User: What chemical problem does this site pose for a binder?

Expert: The target, a putative thioesterase domain-containing protein from Flavobacteriales, presents exposed aromatic and aliphatic side chains bordered by lysines and arginines. A binder has to cover an oily surface while accommodating the positive charges around it. None of these binders has been made or assayed, so every structure and outcome is a prediction.

User: The target sequence is: MSKLALKMKNTFSFFVLPSAYISGVRVQSIEDNKCVVRVKHRWINQNPFKSLYWAVQAMAAEMPAGLLLQNKIKKSGHSIAMLLIGSTSKFTKKATGKILFTYDKGQDLDKLINDAVKTKLPQKISINTKGIDEKGDVVSEFSFKWSIKLRFRKKS

The starting minibinder is: SKEEERIIKALAKLVAKYFEEFKKADDEEQKKILMPMFFALVALGFVDPYAGLAAAQALLEKAKDNNSENYRKVRLIARDGIDDFKDEIAEQ

Modelled complex:
Amino acid sequence: MSKLALKMKNTFSFFVLPSAYISGVRVQSIEDNKCVVRVKHRWINQNPFKSLYWAVQAMAAEMPAGLLLQNKIKKSGHSIAMLLIGSTSKFTKKATGKILFTYDKGQDLDKLINDAVKTKLPQKISINTKGIDEKGDVVSEFSFKWSIKLRFRKKS
Amino acid sequence: SKEEERIIKALAKLVAKYFEEFKKADDEEQKKILMPMFFALVALGFVDPYAGLAAAQALLEKAKDNNSENYRKVRLIARDGIDDFKDEIAEQ
Repeated sequence: MSKLALKMKNTFSFFVLPSAYISGVRVQSIEDNKCVVRVKHRWINQNPFKSLYWAVQAMAAEMPAGLLLQNKIKKSGHSIAMLLIGSTSKFTKKATGKILFTYDKGQDLDKLINDAVKTKLPQKISINTKGIDEKGDVVSEFSFKWSIKLRFRKKS
Repeated sequence: SKEEERIIKALAKLVAKYFEEFKKADDEEQKKILMPMFFALVALGFVDPYAGLAAAQALLEKAKDNNSENYRKVRLIARDGIDDFKDEIAEQ
């Protein structure tokens, strides 16, 4: 996706997910199987100790896989519900500056969708992502559990 | 280039035009203007971050004295633009 197209996608985020946008969460790059989300520590998104608020990191951490899953469900043409059903987090360094969160295993999401359609049973995946600062250090680690389910819509 | 200058001028005029329409509009119509106005500002700053910065600063100034929800959104858009365009300029 071009630089301009990414800026326009982030502009859409202001209207559809304003809490993440206002907190500074931005898509840095998005491809079919990889998404990178960034967030920069600013006054608006800091905790009382002047580092990036944990909940803002959580917003940024869940977004890469969530966006790829949403896009792949849409492309599938099936009516599939998606739900974040659990998360865990671990914080290992003060998060300052620009923090990147990446998900690069989009093929696992294709398999998840295909299995949901084939079996007609709920499918679940646990997705791990790390927050990486400008020095390349891990500042946080997240695990998100997603569930998808084919809706009770019969094909003709 | 001469073509870039024409694009910059047209986008700057478009941002200004959207805000003038916004000022005249009721709340419902204002909501519809916010998105294309923000797109025009982002496009302007992409082509020329100096022009984008100037436009964002003008929007913030023009929107400062109205506390309606839609005017608050204009100020959020403008302030975000100022930050982004300053960062772009600093990277040059």

How do they meet?

Expert: Binder helix 2 lies along the target's helical stretch from Lys3 to Phe15, and helix 4 reaches target Phe14, Tyr21 and several basic residues. This design is our first reference, and any design that improves on the reference replaces it.

User: What happens with binder Phe46 to Val?

Expert: The predicted effect is neutral, so the reference stays. Valine keeps target Leu4 and Lys7 but no longer reaches Lys3, and binder Phe39 loses target Phe12. A large ring seems dispensable at position 46.

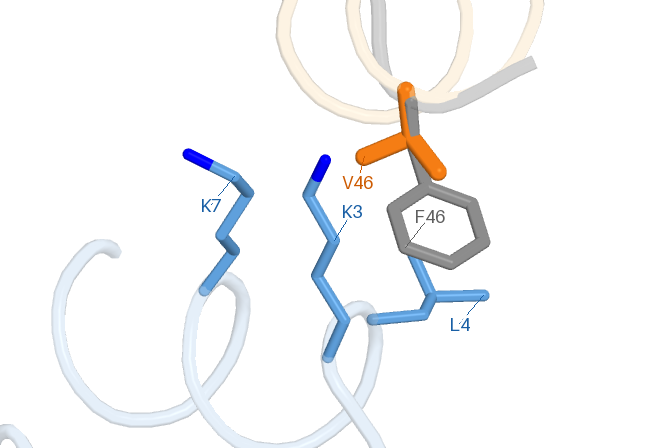
Phe46 to Val beside target Lys3, Leu4 and Lys7, with the old side chain gray, the new one orange and target residues blue. Here and below, any dashes link polar atoms that lie close in one sampled model; the discussion ignores those that don't recur across predictions.

User: And Phe39 to Leu, Phe46 to Leu and Asp80 to Phe?

Expert: Together they are computed to be strongly unfavorable and are dropped. No reliable binding arrangement emerges. The design removes rings that cover target Lys3 to Phe12 and adds one where aspartate meets target Tyr21 and Arg26. Lost packing or crowding could be responsible.

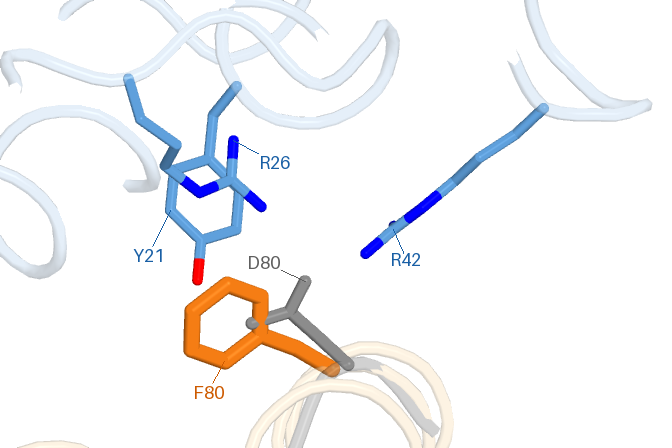
Asp80 to Phe, laid onto the earlier pose, with target Tyr21, Arg26 and Arg42.

User: What about Asp80 to Ala alone?

Expert: It is far superior by the score and becomes the reference. Alanine gives up a hydrogen bond to target Tyr21 and a salt bridge to Arg26, yet still rests against Tyr21. Binder Val42, Leu76 and Asp83 gain packing against target Thr11, Ile22 and Arg42, respectively. Plausibly, a methyl group lets the helix settle without the cost of stripping water from a carboxylate.

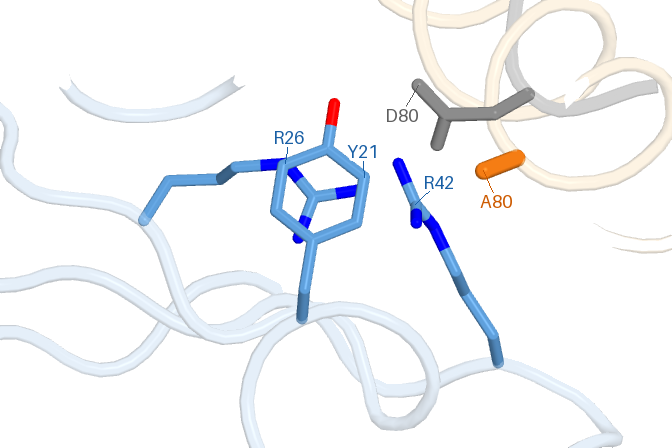
Asp80 to Ala with target Tyr21, Arg26 and Arg42.

User: How does Phe39 to Val with Asp84 to Tyr fare?

Expert: The predicted effect is strongly negative, and neither is kept. The binder can no longer be placed with confidence. Valine offers less surface to target Met8, Thr11 and Phe12, while tyrosine cannot replace the aspartate's salt bridges to target Arg26 and Arg42. Either loss could matter.

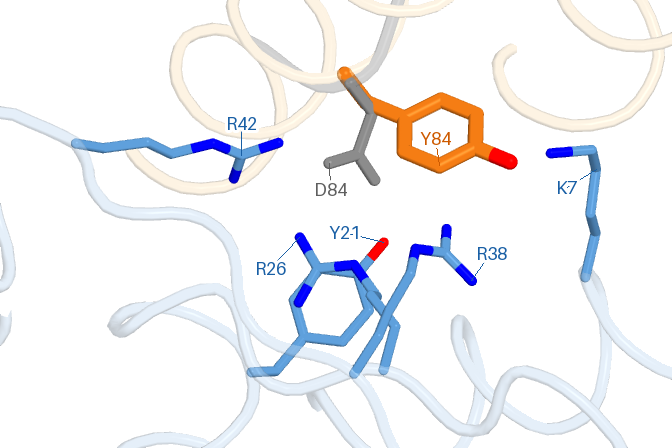
Asp84 to Tyr, laid onto the earlier pose, with target Lys7, Tyr21, Arg26, Arg38 and Arg42.

User: What does Leu34 to Arg do?

Expert: This mutation is computed to be highly unfavorable and is discarded. Leucine sits against target Phe15, whereas arginine only grazes it, and binder Leu76 loses target Ile22. That ring appears to prefer a compact hydrocarbon neighbor to a long, charged one.

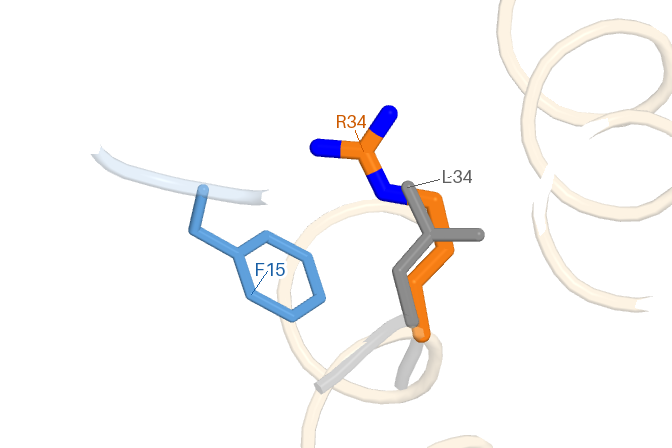
Leu34 to Arg with target Phe15.

User: And Lys73 to Met with Leu76 to Gln?

Expert: The pair is much inferior by the score, so the reference holds. Originally Leu76 covers target Phe14 and Ile22, and Lys73 brushes Phe14. Now the binder docks differently, with both new residues against target Trp43. A polar amide at 76 may undermine the original hydrophobic fit, though methionine could contribute.

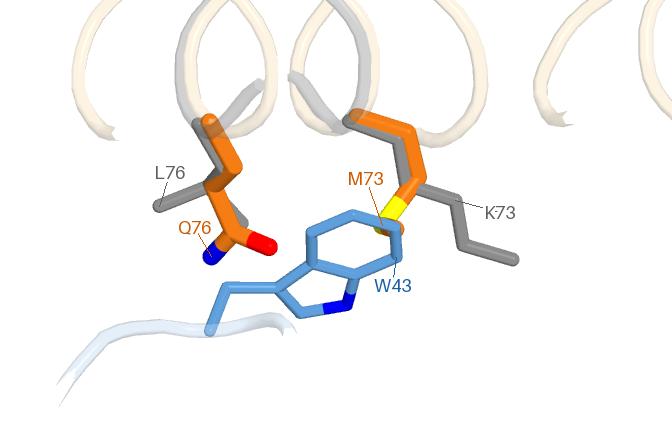
Leu76 to Gln and Lys73 to Met with target Trp43, the old binder laid onto the new pose.

User: What about Phe39 to Tyr with Phe46 to His?

Expert: The predicted effect is positive, making this the reference. Tyrosine keeps target Met8 and Thr11 but loses Phe12. Histidine keeps Leu4 and Lys7, loses Lys3, and adds a hydrogen bond to Lys7. Binder Asp87 also stops packing against target Lys40. More polar rings may suit these positions, but the credit cannot be divided.

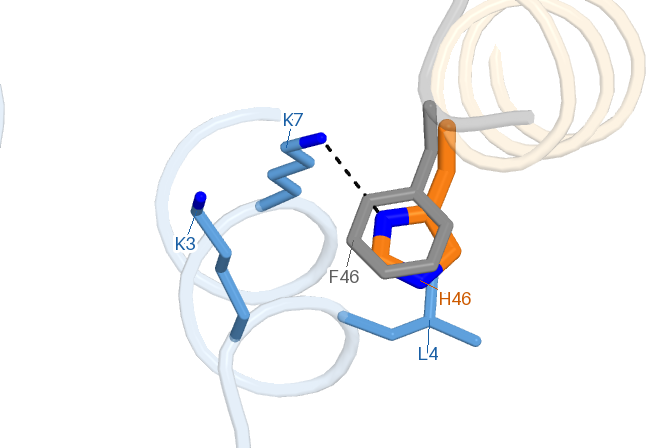
Phe46 to His with target Lys3, Leu4 and Lys7.

User: How about Lys73 to Met with Leu76 to Lys?

Expert: That is computed to be very unfavorable and is set aside. No dependable complex is predicted. Lysine would bring a charge to where leucine covers target Phe14 and Ile22. This echoes the glutamine design, but both include Met73, so neither isolates position 76.

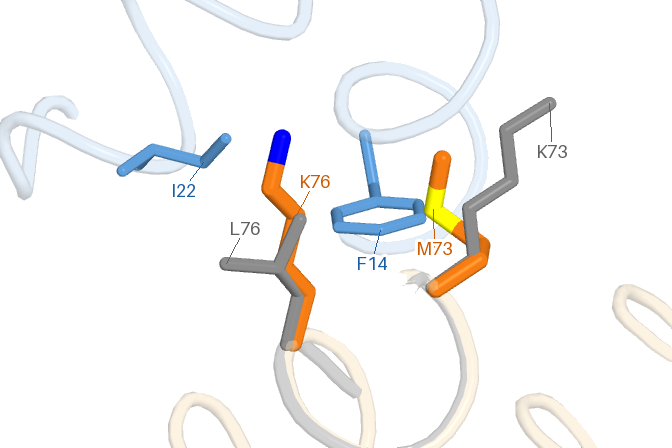
Leu76 to Lys and Lys73 to Met, laid onto the earlier pose, with target Phe14 and Ile22.

User: And Tyr39 to Leu with Ala80 to Gly?

Expert: This design is inferior by the score and is not adopted. Leucine still meets target Met8 and Thr11, but glycine makes only glancing contact with Tyr21 and Arg26. Binder Lys73 gains target Phe14, while binder Val42 loses Met8. Glycine's missing methyl and weak helix preference may hurt, as may losing the ring at 39.

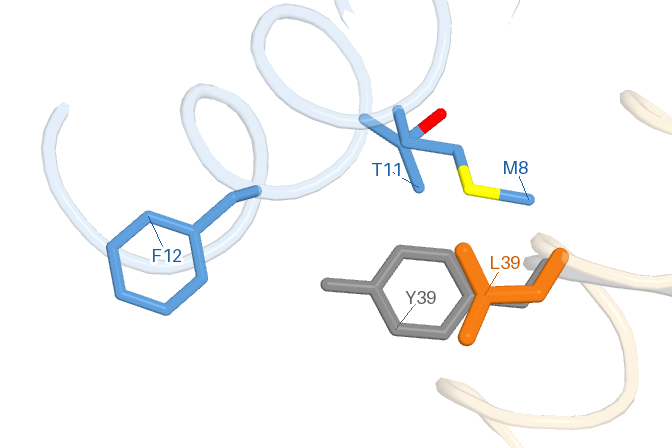
Tyr39 to Leu with target Met8, Thr11 and Phe12.

User: What comes of His46 to Asp with Ala55 to Ser?

Expert: The predicted effect is heavily negative, and the reference is unchanged. Aspartate still touches target Leu4 and Lys7, trading the hydrogen bond to Lys7 for a salt bridge. Position 55, in helix 3, has no lasting target contact either way. These contacts do not explain the drop.

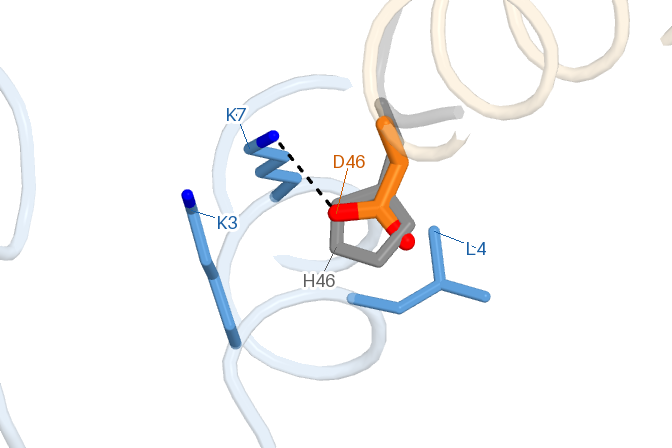
His46 to Asp with target Lys3, Leu4 and Lys7.

User: What about Asp48 to Glu, Ile77 to Phe and Asp83 to Leu?

Expert: The combination is computed to be favorable, and all three enter the reference. Isoleucine touches only target Phe14, whereas Phe77 spans Thr11, Phe14 and Tyr21, as binder Phe38 gives up Thr11 and Tyr21. Binder Lys73 gains Phe14. Leu83 lies against target Arg42, as aspartate did, and loop position 48 stays clear of the target. The new ring's reach is a plausible, though unisolated, cause.

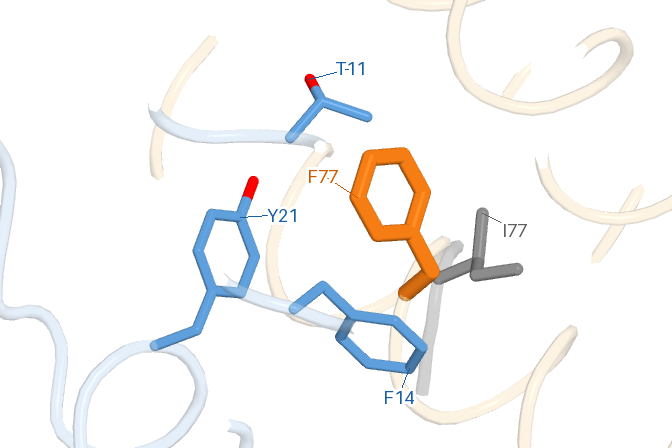
Ile77 to Phe with target Thr11, Phe14 and Tyr21.

User: And Tyr39 to Ser with Asp84 to Val?

Expert: By the score this is far inferior, so both are left behind. The docking becomes uncertain. Serine is probably too small to cover target Met8 and Thr11, and valine cannot pair with Arg26 and Arg42. Positions 39 and 84 again change together, leaving their shares unresolved.

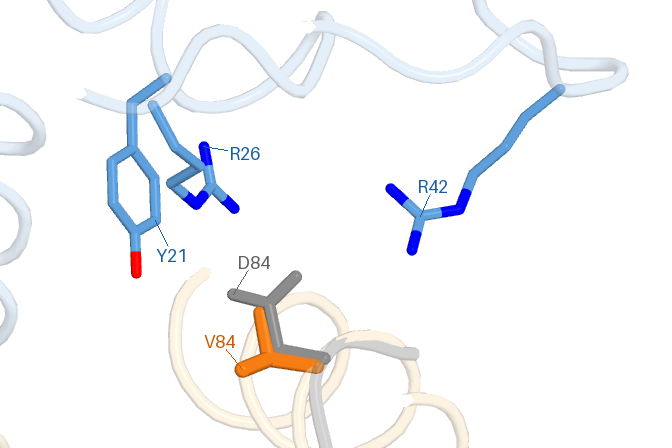
Asp84 to Val, laid onto the earlier pose, with target Tyr21, Arg26 and Arg42.

User: How do Phe38 to Tyr, Leu76 to Asn and Leu83 to Ile fare?

Expert: Their predicted effect is sharply negative, and none is retained. No trustworthy pose results. The first two add polar groups where the reference covers target Phe14, Phe15 and Ile22, and the third alters the branching beside target Arg42. Polarity on the oily patch is a reasonable suspect.

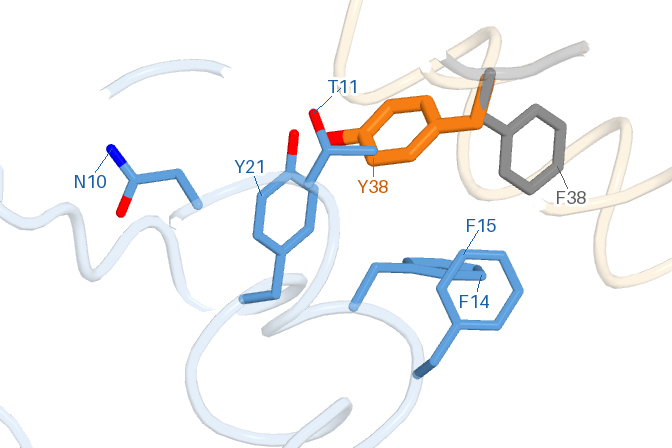
Phe38 to Tyr, laid onto the earlier pose, with target Asn10, Thr11, Phe14, Phe15 and Tyr21.

User: What does Leu83 to Glu do alone?

Expert: It is computed to be strongly unfavorable, so leucine stays. The binder loses any well-defined placement, although an acid near target Arg42 looks attractive. Leucine's packing against that arginine may matter, but earlier references tolerate Asp83, so charge alone is an incomplete explanation.

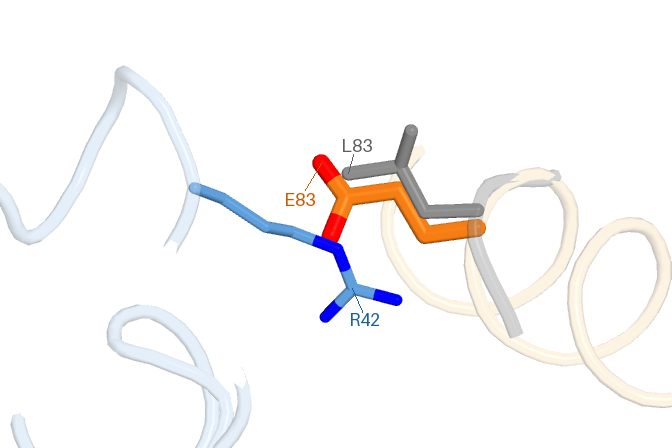
Leu83 to Glu, laid onto the earlier pose, with target Arg42.

User: And Arg72 to Ile with Gly81 to Asp?

Expert: This design is superior by the score and becomes the reference. Glycine has no sustained target contact, but Asp81 hydrogen-bonds to target Tyr21. Position 72 stays off the interface, and binder His46 loses its packing and hydrogen bond with target Lys7. The new bond may help, as may replacing a helical glycine, though Ile72 could also contribute.

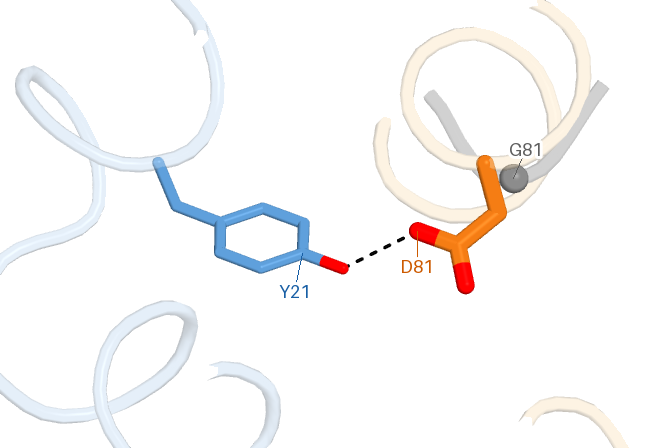
Gly81 to Asp with target Tyr21.

User: Which design is best overall?

Expert: That last one, which is far superior to the start by the score and has a confidently predicted interface. It carries Tyr39, His46, Glu48, Ile72, Phe77, Ala80, Asp81 and Leu83.

Its sequence is: SKEEERIIKALAKLVAKYFEEFKKADDEEQKKILMPMFYALVALGHVEPYAGLAAAQALLEKAKDNNSENYIKVRLFARADILDFKDEIAEQ

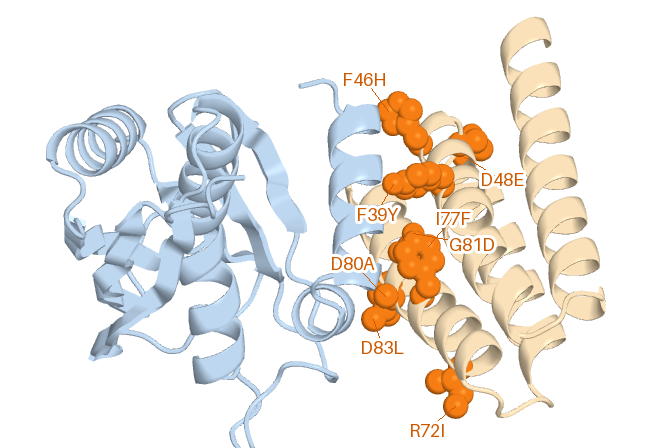
The whole final complex, target pale blue and binder pale orange, with side chains that differ from the start as orange spheres.

User: What does this target want from a binder?

Expert: The predictions favor a hydrophobic center, with binder Leu34, Met35 and Phe38 around target Phe15, Leu76 against Phe14 and Ile22, and Phe77 across Thr11, Phe14 and Tyr21. They lean toward a ring at 39 over target Met8 and Thr11, while 46 accepts phenylalanine, valine or histidine. Beside target Tyr21, they favor a small alanine at 80, with a hydrogen-bonding aspartate at 81.

At the basic rim, the favored design rests Leu83 on target Arg42 and pairs Asp84 with Arg26 and Arg42, Asp87 with Lys40 and Arg42, and Glu88 with Lys7.

The clearest things to avoid are arginine at 34, aspartate at 80 and glutamate at 83. Polar residues at 76, and shrinking 39 while removing the acid at 84, also look risky, on evidence from combined mutations. A nearby positive charge is not enough for an acid to improve predicted binding.